The target was GDSL esterase/lipase 2-like, from fabids (possibly a single domain).

Target sequence: MNGGRKFGFLGLWNSGCLPASRAHSEDGSCLEEASFLTKLHNKQLSLVLQKLEKQLQGFKYSYTNSYDFITHMTHNPSKYGFKEGKMACCGSGAYRGINSCGGKRGIDNYELCENPNEYVFIDYLHLSERANQFFAHQMWSGNLSVTWPHNLRTLFAVL

Starting nanobody, numbered sequentially along the chain: QVQLVESGGGLVQAGGSLRLSCAASGRTSSIYVMGWFRQAQGKEREFVATISRIGGITYYTNSVKGRFTISRDDATNTVYLQMNSLKPEDTAIYYCAASSRPLLLLFFLDEEYDYWGQGTQVTVSS

Predicted starting complex, target first:
């Protein structure tokens, strides 16, 4: 009966560090403009969630700091068992960030990495399956440095 | 529900200037980002510049930085592209585009824009 007010929320990623964004950067660094807008959005979302918790009886939530978690993974890939945190496994151009593989009819000049499990990004816009698994574990059972005020396990199994 | 109309294209000598205009009409209160893309003959459409309604934040593709300036007039729902120091490589059809997403992080991808104008030709002669 009361479980209908329990919600999980994800902050936006650091989209400026996607392979697609790096491909549009002059020196391959993350695009600062996207990072600024993302941080502003995530801050406002967090404030709204705190307000809703006070205003709505029984509202409970879990907020996952996708921004910091994904940024850390892309800057420190070896700490997560990846070899590559900037370049996509699949695509063309700088960082394989110009397109995905096999996405358009007649396009056949893409590159594909040998082992997708070594890459944070599968293509110019998407995390690899393994990176998604790390992220899902943080949503479920992550500590307060990544998920607050509760991770999903606490939200749905305890509260 | 939103219509975009470009104007101001034409023929100009290298080193010259043009100003493009894009007037938005219809449900313009739902428009948060406007920008310009261009397509040279035989090439894919490429991002040129964008401006957000919130904060007036602008971004430019590297090849036009310092030469092009995007601006907007909220009273008339019009976006301008001032193009200075034009080069033959700037020759293209210029398209106005708009997005109803309040936050557009991948502003350089044309898939992220909901509304498009018909395009206006810019030709820069050497």
């Amino acid at each position: 009966m009361n479980g209908g007010r329990k919600f999980g929320f994800l902050g936006l990623w650091n989209s400026g560090c996607l392979p697609a964004s790096r491909a549009h950067s002059e020196d391959g660094s993350c695009l600062e403009e996207a990072s600024f807008l993302t941080k502003l959005h995530n801050k406002q979302l967090s404030l709204v969630l705190q307000k809703l918790e006070k205003q709505l009886q029984g509202f409970k939530y879990s907020y996952t700091n996708s921004y910091d978690f994904i940024t850390h993974m892309t800057h420190n890939p070896s700490k997560y068992g990846f070899k590559e945190g900037k370049m996509a496994c699949c695509g063309s151009g700088a960082y394989r960030g110009i397109n995905s593989c096999g996405g358009k009819r007649g396009i056949d000049n893409y590159e594909l990495c040998e082992n997708p499990n070594e890459y944070v990004f599968i293509d110019y816009l998407h995390l690899s399956e393994r990176a998604n698994q790390f992220f899902a574990h943080q949503m479920w059972s992550g500590n307060l440095s990544v998920t607050w005020p509760h991770n999903l396990r606490t939200l749905f199994a305890v509260l | 529900q939103v219509q975009l109309v470009e104007s101001g294209g034409g023929l100009v000598q290298a080193g010259g200037s043009l100003r493009l205009s894009c007037a938005a009409s219809g449900r313009t209160s739902s428009i948060y980002v406007m920008g310009w893309f261009r397509q040279a003959q035989g090439k894919e459409r490429e991002f040129v510049a964008t401006i957000s309604r919130i904060g007036g934040i602008t971004y430019y593709t590297n090849s036009v930085k310092g030469r092009f300036t995007i601006s907007r007039d909220d009273a008339t729902n019009t976006v301008y592209l001032q193009m200075n120091s034009l080069k033959p490589e700037d020759t293209a059809i210029y398209y106005c585009a708009a997005s109803s997403r309040p936050l557009l992080l991948l502003f350089f991808l044309d898939e992220e824009y909901d509304y498009w104008g018909q395009g206006t030709q810019v030709t820069v002669s050497s």

All structures and binding effects described here were computed, and none was measured.

The first step, L103Y+L104N in CDR3, scored above the starting design and became the parent. The start had no reliable pose, whereas the variant docked with Tyr103 against the target's Leu12 and His41. Asn104 made no lasting contact, so the aromatic ring was the likelier contributor, although the changes were not tested separately.

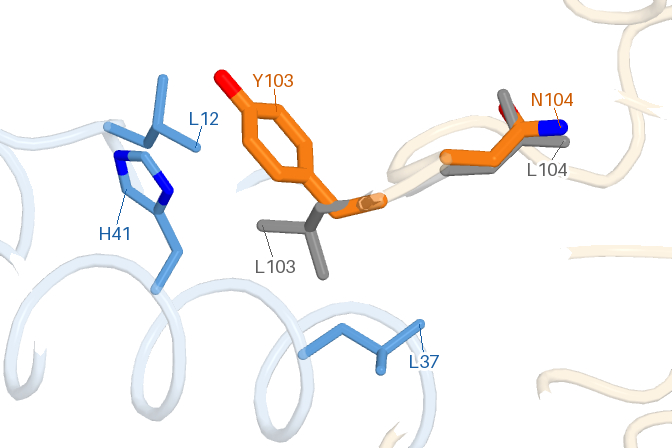
L103Y+L104N near target Leu12, Leu37 and His41, with old side chains gray, new ones orange and target residues blue. Each close-up shows one of several predicted models, with close polar atoms joined by dashes; a bond that most other predictions lack is treated as absent in the text.

Y103L+F108R was far inferior by the score. It removed both Tyr103 and the Phe108 ring, which had rested on the target's Ala20, Ser21, His24 and Leu31, and no dependable pose remained. Arginine probably suited that uncharged patch poorly, but either change could have been responsible.

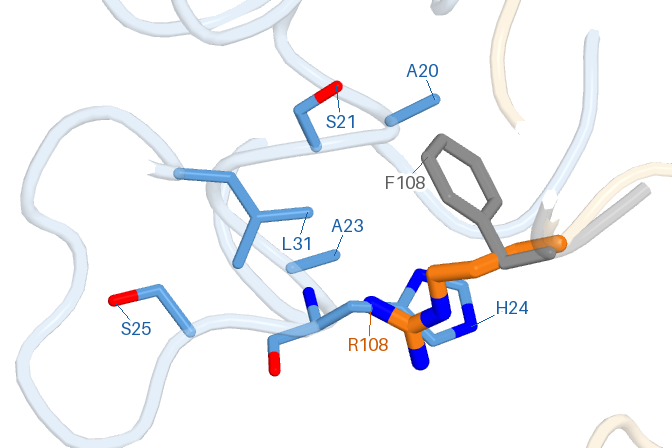
F108R laid onto the earlier pose, near target Ala20, Ser21, His24 and Leu31.

Y103F alone was predicted to be strongly deleterious. Removing only the hydroxyl from the ring beside target Leu12 and His41 left the docking uncertain. Tyr103 had shown no hydrogen bond, so the contacts did not explain this sensitivity.

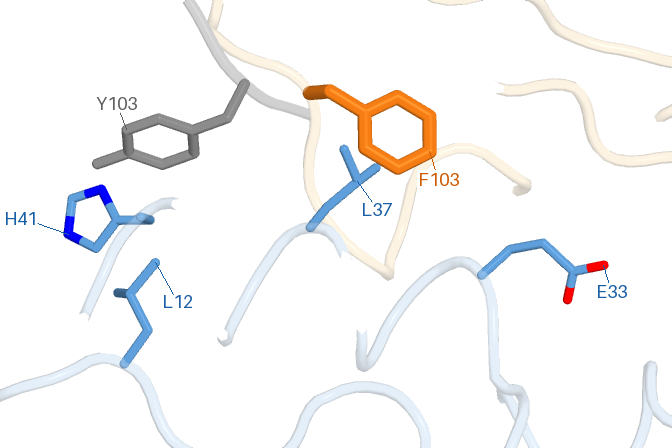
Y103F laid onto the earlier pose, near target Leu12, Leu37 and His41.

I54L+L106F scored far below the parent, with no convincing pose. Ile54 in CDR2 had only grazed the target's Leu37 and Leu40, while Leu106 in CDR3 had nestled against Ser15, Leu18 and Leu125. A rigid ring may have fitted badly there, though its effect was not isolated.

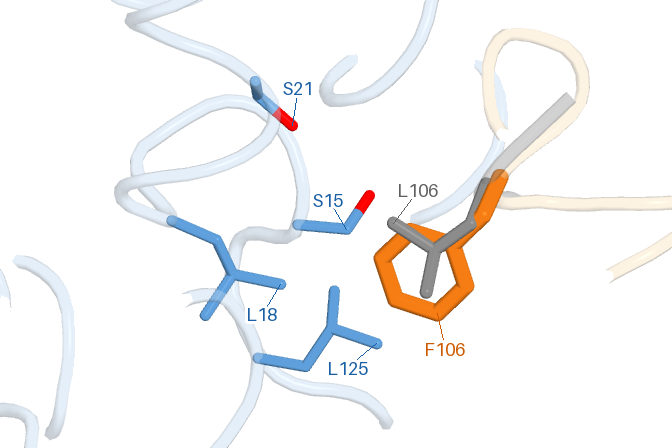
L106F beside target Ser15, Leu18, Ser21 and Leu125.

I57L in CDR2 was expected to hurt. Ile57 had lain against the target's Glu33, Phe36 and Leu37, and its isomer could not be placed with confidence. Since both are similarly hydrophobic, shape probably mattered.

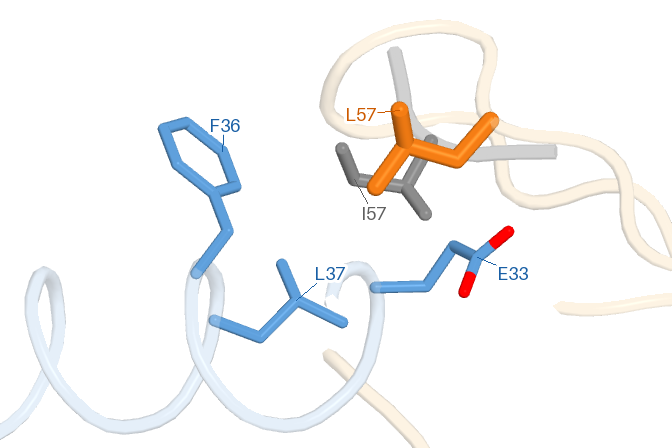
I57L beside target Glu33, Phe36 and Leu37.

L109F in CDR3 was expected to hurt badly. Leu109 had merely brushed target Tyr124 and Leu125, yet phenylalanine left no reliable pose. A light contact did not guarantee that a larger residue would be tolerated.

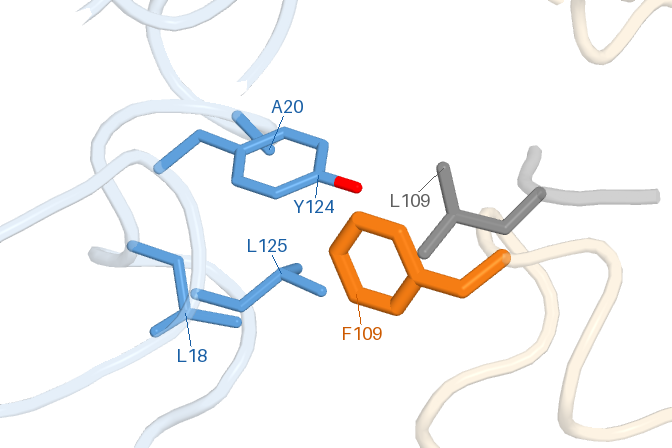
L109F near target Leu18, Ala20, Tyr124 and Leu125.

Y59N in CDR2 was much inferior by the score, and its docking was unresolved. Tyr59 had covered the target's Leu31 and Glu33, a surface that short, polar asparagine presumably could not span.

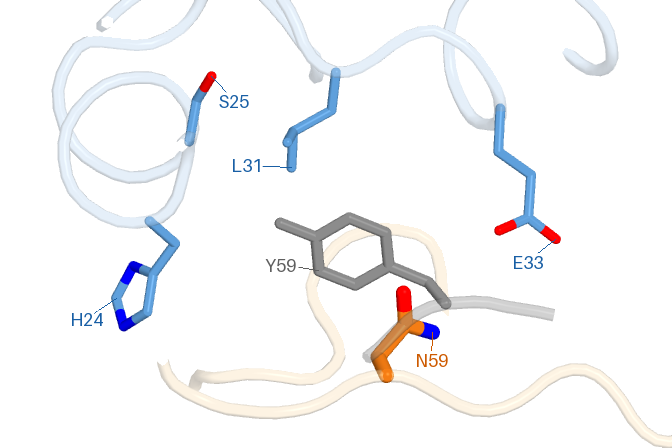
Y59N near target His24, Leu31 and Glu33.

L105V in CDR3 was predicted to be strongly beneficial and was carried forward. Leu105 had only skimmed target Ser15 and Leu37. Val105 settled against Leu12, Ser15, Leu37 and Thr38, and its backbone hydrogen-bonded to Ser15. The binder's Tyr103 also reached target Leu40, while its Leu106 eased off target Leu18. The shorter side chain seemingly let the loop sit closer, showing how a smaller residue can make more contact.

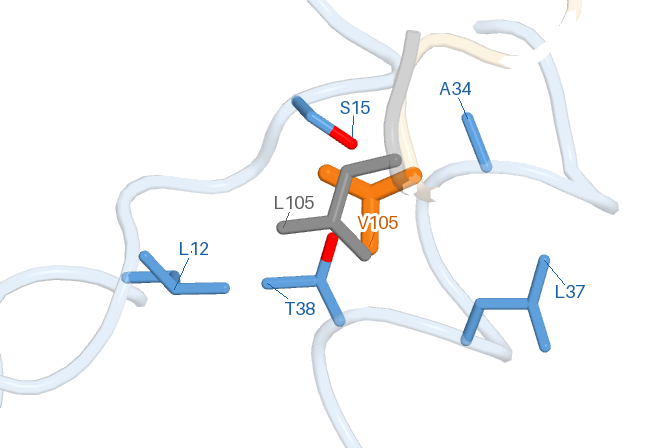
L105V among target Leu12, Ser15, Leu37 and Thr38.

Y103R+N104S scored below this new parent. Tyr103 had leaned on target Leu40 and His41, whereas arginine lay against Leu12, and Ser104 lacked the asparagine's faint touch on Leu37. Binder Ile54 and Leu106 picked up target Leu40 and Leu18, but Val105 lost Ser15 and Leu106 lost Leu125, suggesting a less favorable seating of the loop.

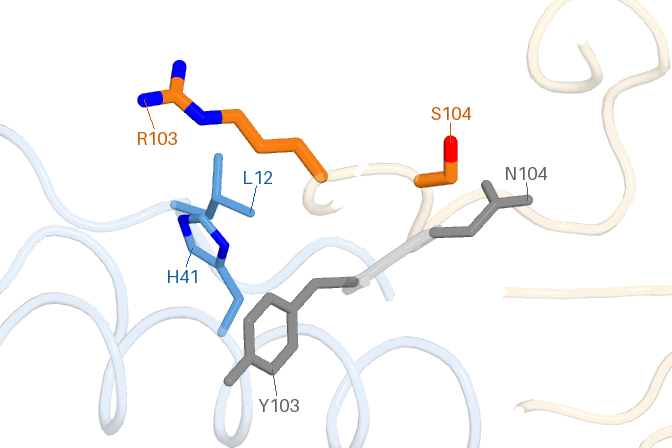
Y103R+N104S near target Leu12 and His41, with the old binder laid onto the new pose.

I57F was predicted to be deleterious. The ring kept target Glu33 and Leu37 but gave up Phe36, and the binder's Leu106 slipped from target Leu125. Together with I57L, this suggested a preference for isoleucine's branching close to the backbone.

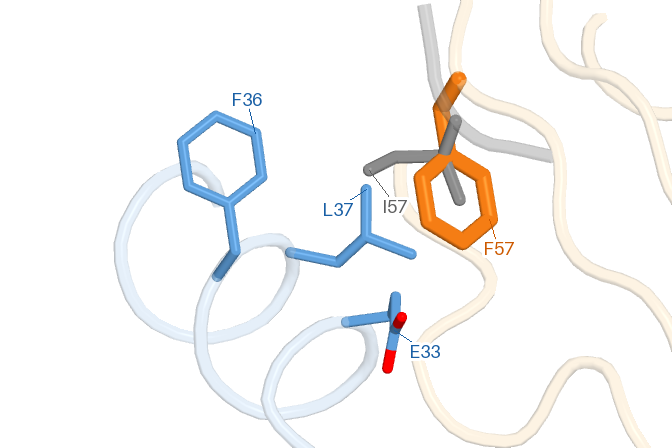
I57F beside target Glu33, Phe36 and Leu37.

I54F was inferior by the score. Isoleucine's light touch on target Leu37 and Leu40 gave way to no persistent contact, so the added bulk bought no packing.

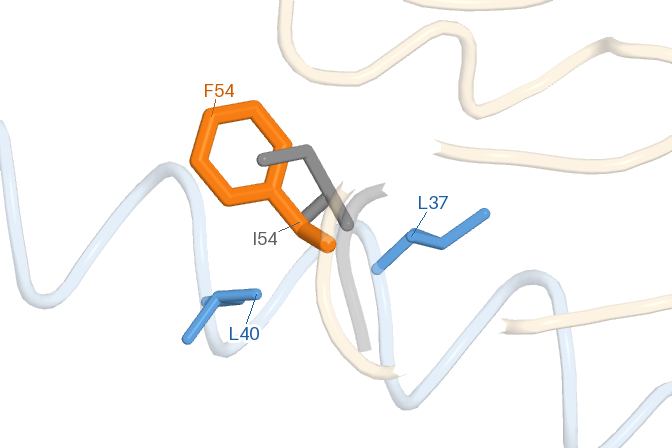
I54F near target Leu37 and Leu40.

Y103F+V105S scored far below the parent and yielded no trustworthy pose. Serine could in principle have kept the backbone hydrogen bond, but offered little nonpolar surface to target Leu12, Leu37 and Thr38. Because Y103F had already been damaging alone, serine's share remained unknown.

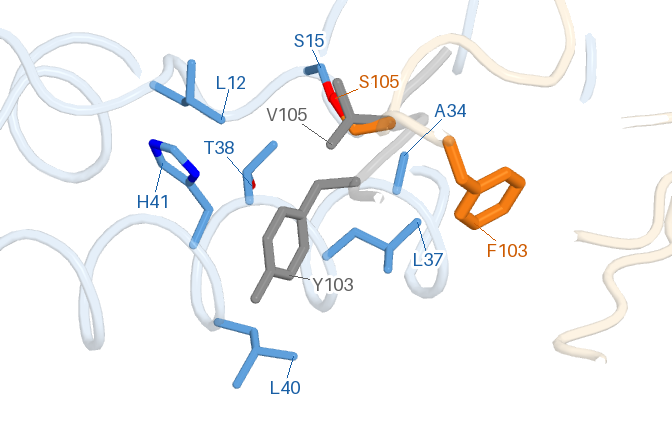
Y103F+V105S near target Leu12, Ser15, Leu37, Thr38, Leu40 and His41.

Y103G+V105L was expected to hurt. Glycine abandoned target Leu40 and His41, only grazing Leu12. Leu105 held Leu12, Leu37 and Thr38 but lost both packing and the hydrogen bond with Ser15. In CDR2, Ser52 and Ile54 gained target Leu37 and Leu40, while in CDR3, Phe107 and Leu109 let go of Leu37 and Leu125. Docking thus survived without Tyr103, apparently with the grip shifted toward CDR2.

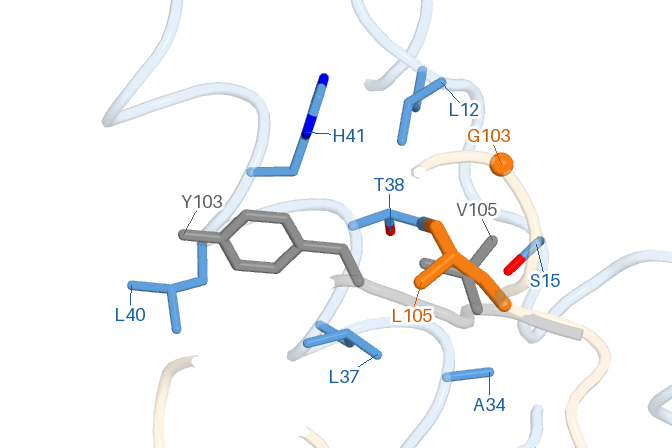
Y103G+V105L near target Leu12, Ser15, Leu37, Thr38, Leu40 and His41.

V33T in CDR1 was superior by the score and joined the parent. Neither valine nor the similarly shaped but more polar threonine touched the target consistently, so contacts did not explain the gain. An indirect effect on the neighboring loops was possible.

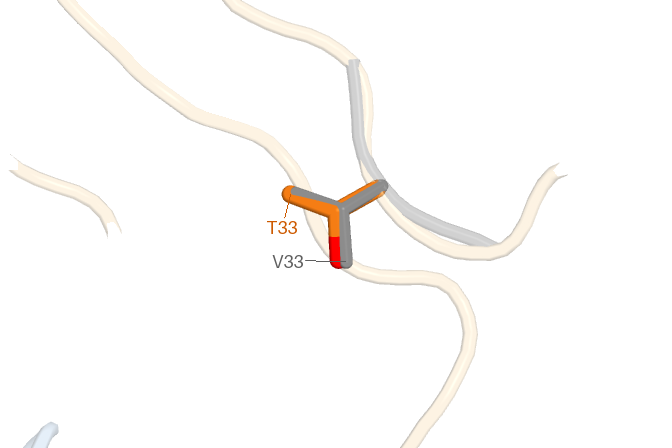
V33T, with no target residue close enough to be drawn.

L106V was predicted to be strongly deleterious. Leucine had lightly touched target Ser15, Leu18, Ser21 and Leu125, whereas valine engaged only Leu125. Binder Tyr103 lost target Leu40 and Val105 lost Thr38, despite a new hydrogen bond from Glu111 to target Tyr124 and added packing of Tyr59 on target His24. The shortening favored one residue earlier seemed here to unsettle the loop.

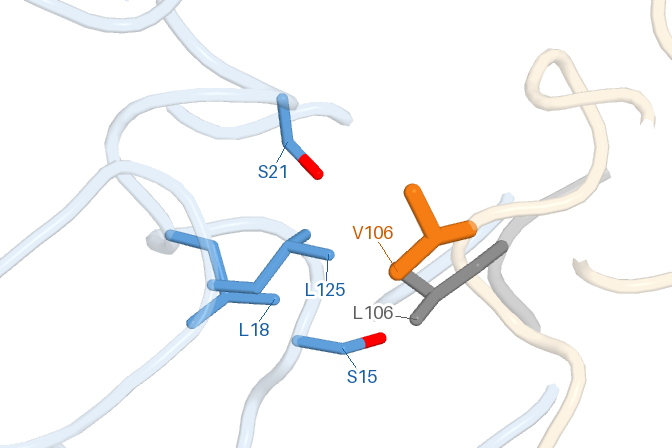
L106V beside target Ser15, Leu18, Ser21 and Leu125.

L109Y scored below the parent. Tyrosine traded leucine's contact with target Leu125 for Ala20 and Tyr124. With both aromatic replacements faring poorly, this position appeared to prefer an aliphatic side chain.

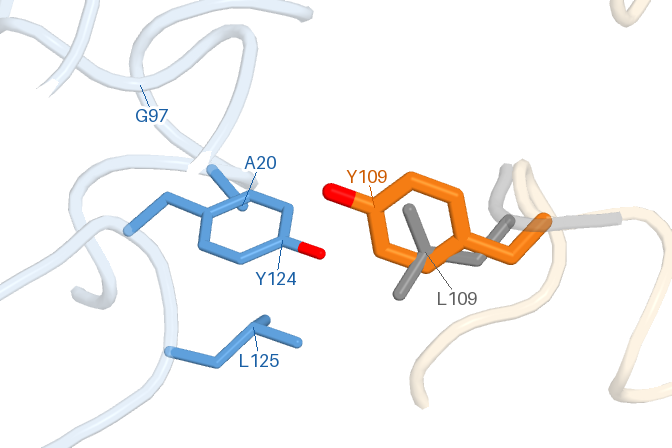
L109Y near target Ala20, Tyr124 and Leu125.

Y103R on its own was expected to hurt substantially. Arginine retained target His41 but lost Leu40, and binder Val105 came away from target Thr38, although Leu106 regained Leu18. A flexible, charged chain was probably a poor substitute for the ring against this partly hydrophobic helix.

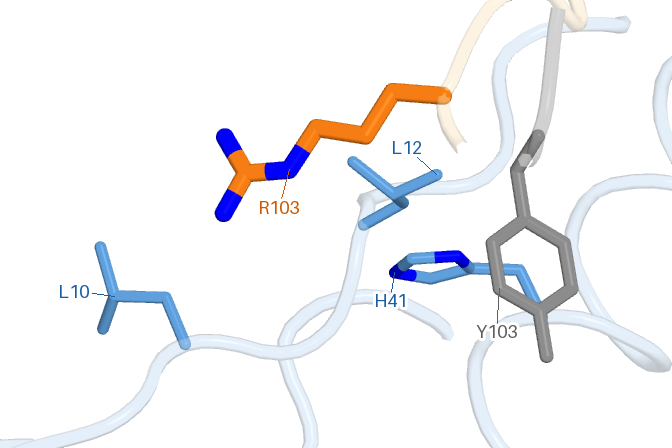
Y103R near target Leu10, Leu12 and His41, with the old binder laid onto the new pose.

F107S in CDR3 was far inferior by the score. Phe107 had covered the target's Leu31, Glu33, Ala34 and Leu37, and serine left no credible pose, consistent with the loss of a hydrophobic anchor.

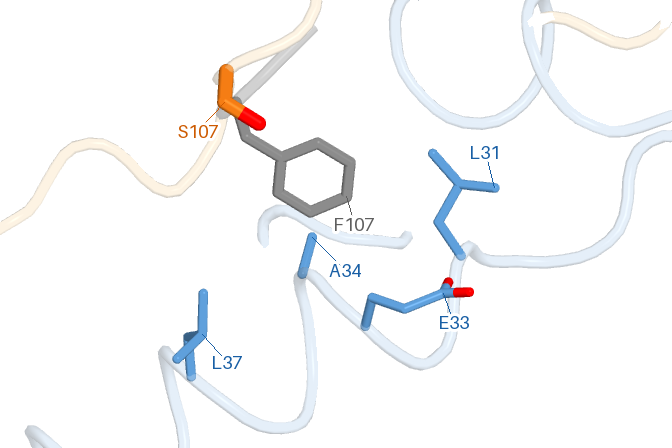
F107S beside target Leu31, Glu33, Ala34 and Leu37.

The best design overall carried V33T+L103Y+L104N+L105V. It scored far above the start and had a confidently predicted interface.

Final sequence: QVQLVESGGGLVQAGGSLRLSCAASGRTSSIYTMGWFRQAQGKEREFVATISRIGGITYYTNSVKGRFTISRDDATNTVYLQMNSLKPEDTAIYYCAASSRPYNVLFFLDEEYDYWGQGTQVTVSS

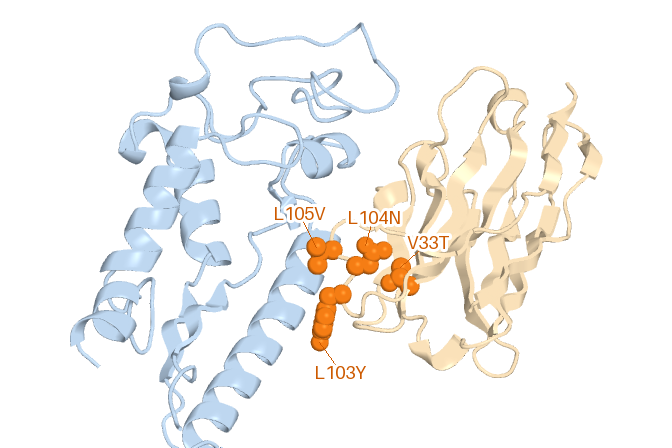
The final complex, with the target pale blue, the binder pale orange and side chains that differ from the start as orange spheres.

For this target, the predictions favored a largely hydrophobic CDR3 with closely matched shapes. That meant tyrosine at 103 against target Leu40 and His41, compact valine at 105 against Ser15, Leu37 and Thr38, and leucines at 106 and 109 near Leu125. Phenylalanines at 107 and 108 flanked target Leu31, the former reaching Ala34 and Leu37 and the latter Ala20, Ser21 and His24.

In CDR2, they favored isoleucine at 57 against target Phe36 and Leu37, and tyrosine at 59, which covered Leu31 and Glu33 and hydrogen-bonded to the backbone of His24. Threonine was preferred at binder position 33, without steady contact. The binder's Asp110 and Glu111 formed modelled salt bridges with target Lys104, and its framework Asn62 met target Glu26, but none of these was varied.

The predictions disfavored aromatic rings at binder positions 54, 57 and 109, small polar residues at 59 and 107, shortening Leu106, and replacing Tyr103. Even conservative swaps such as I57L and Y103F were expected to hurt, so exact side-chain shape and chemistry appeared to count for more than added bulk.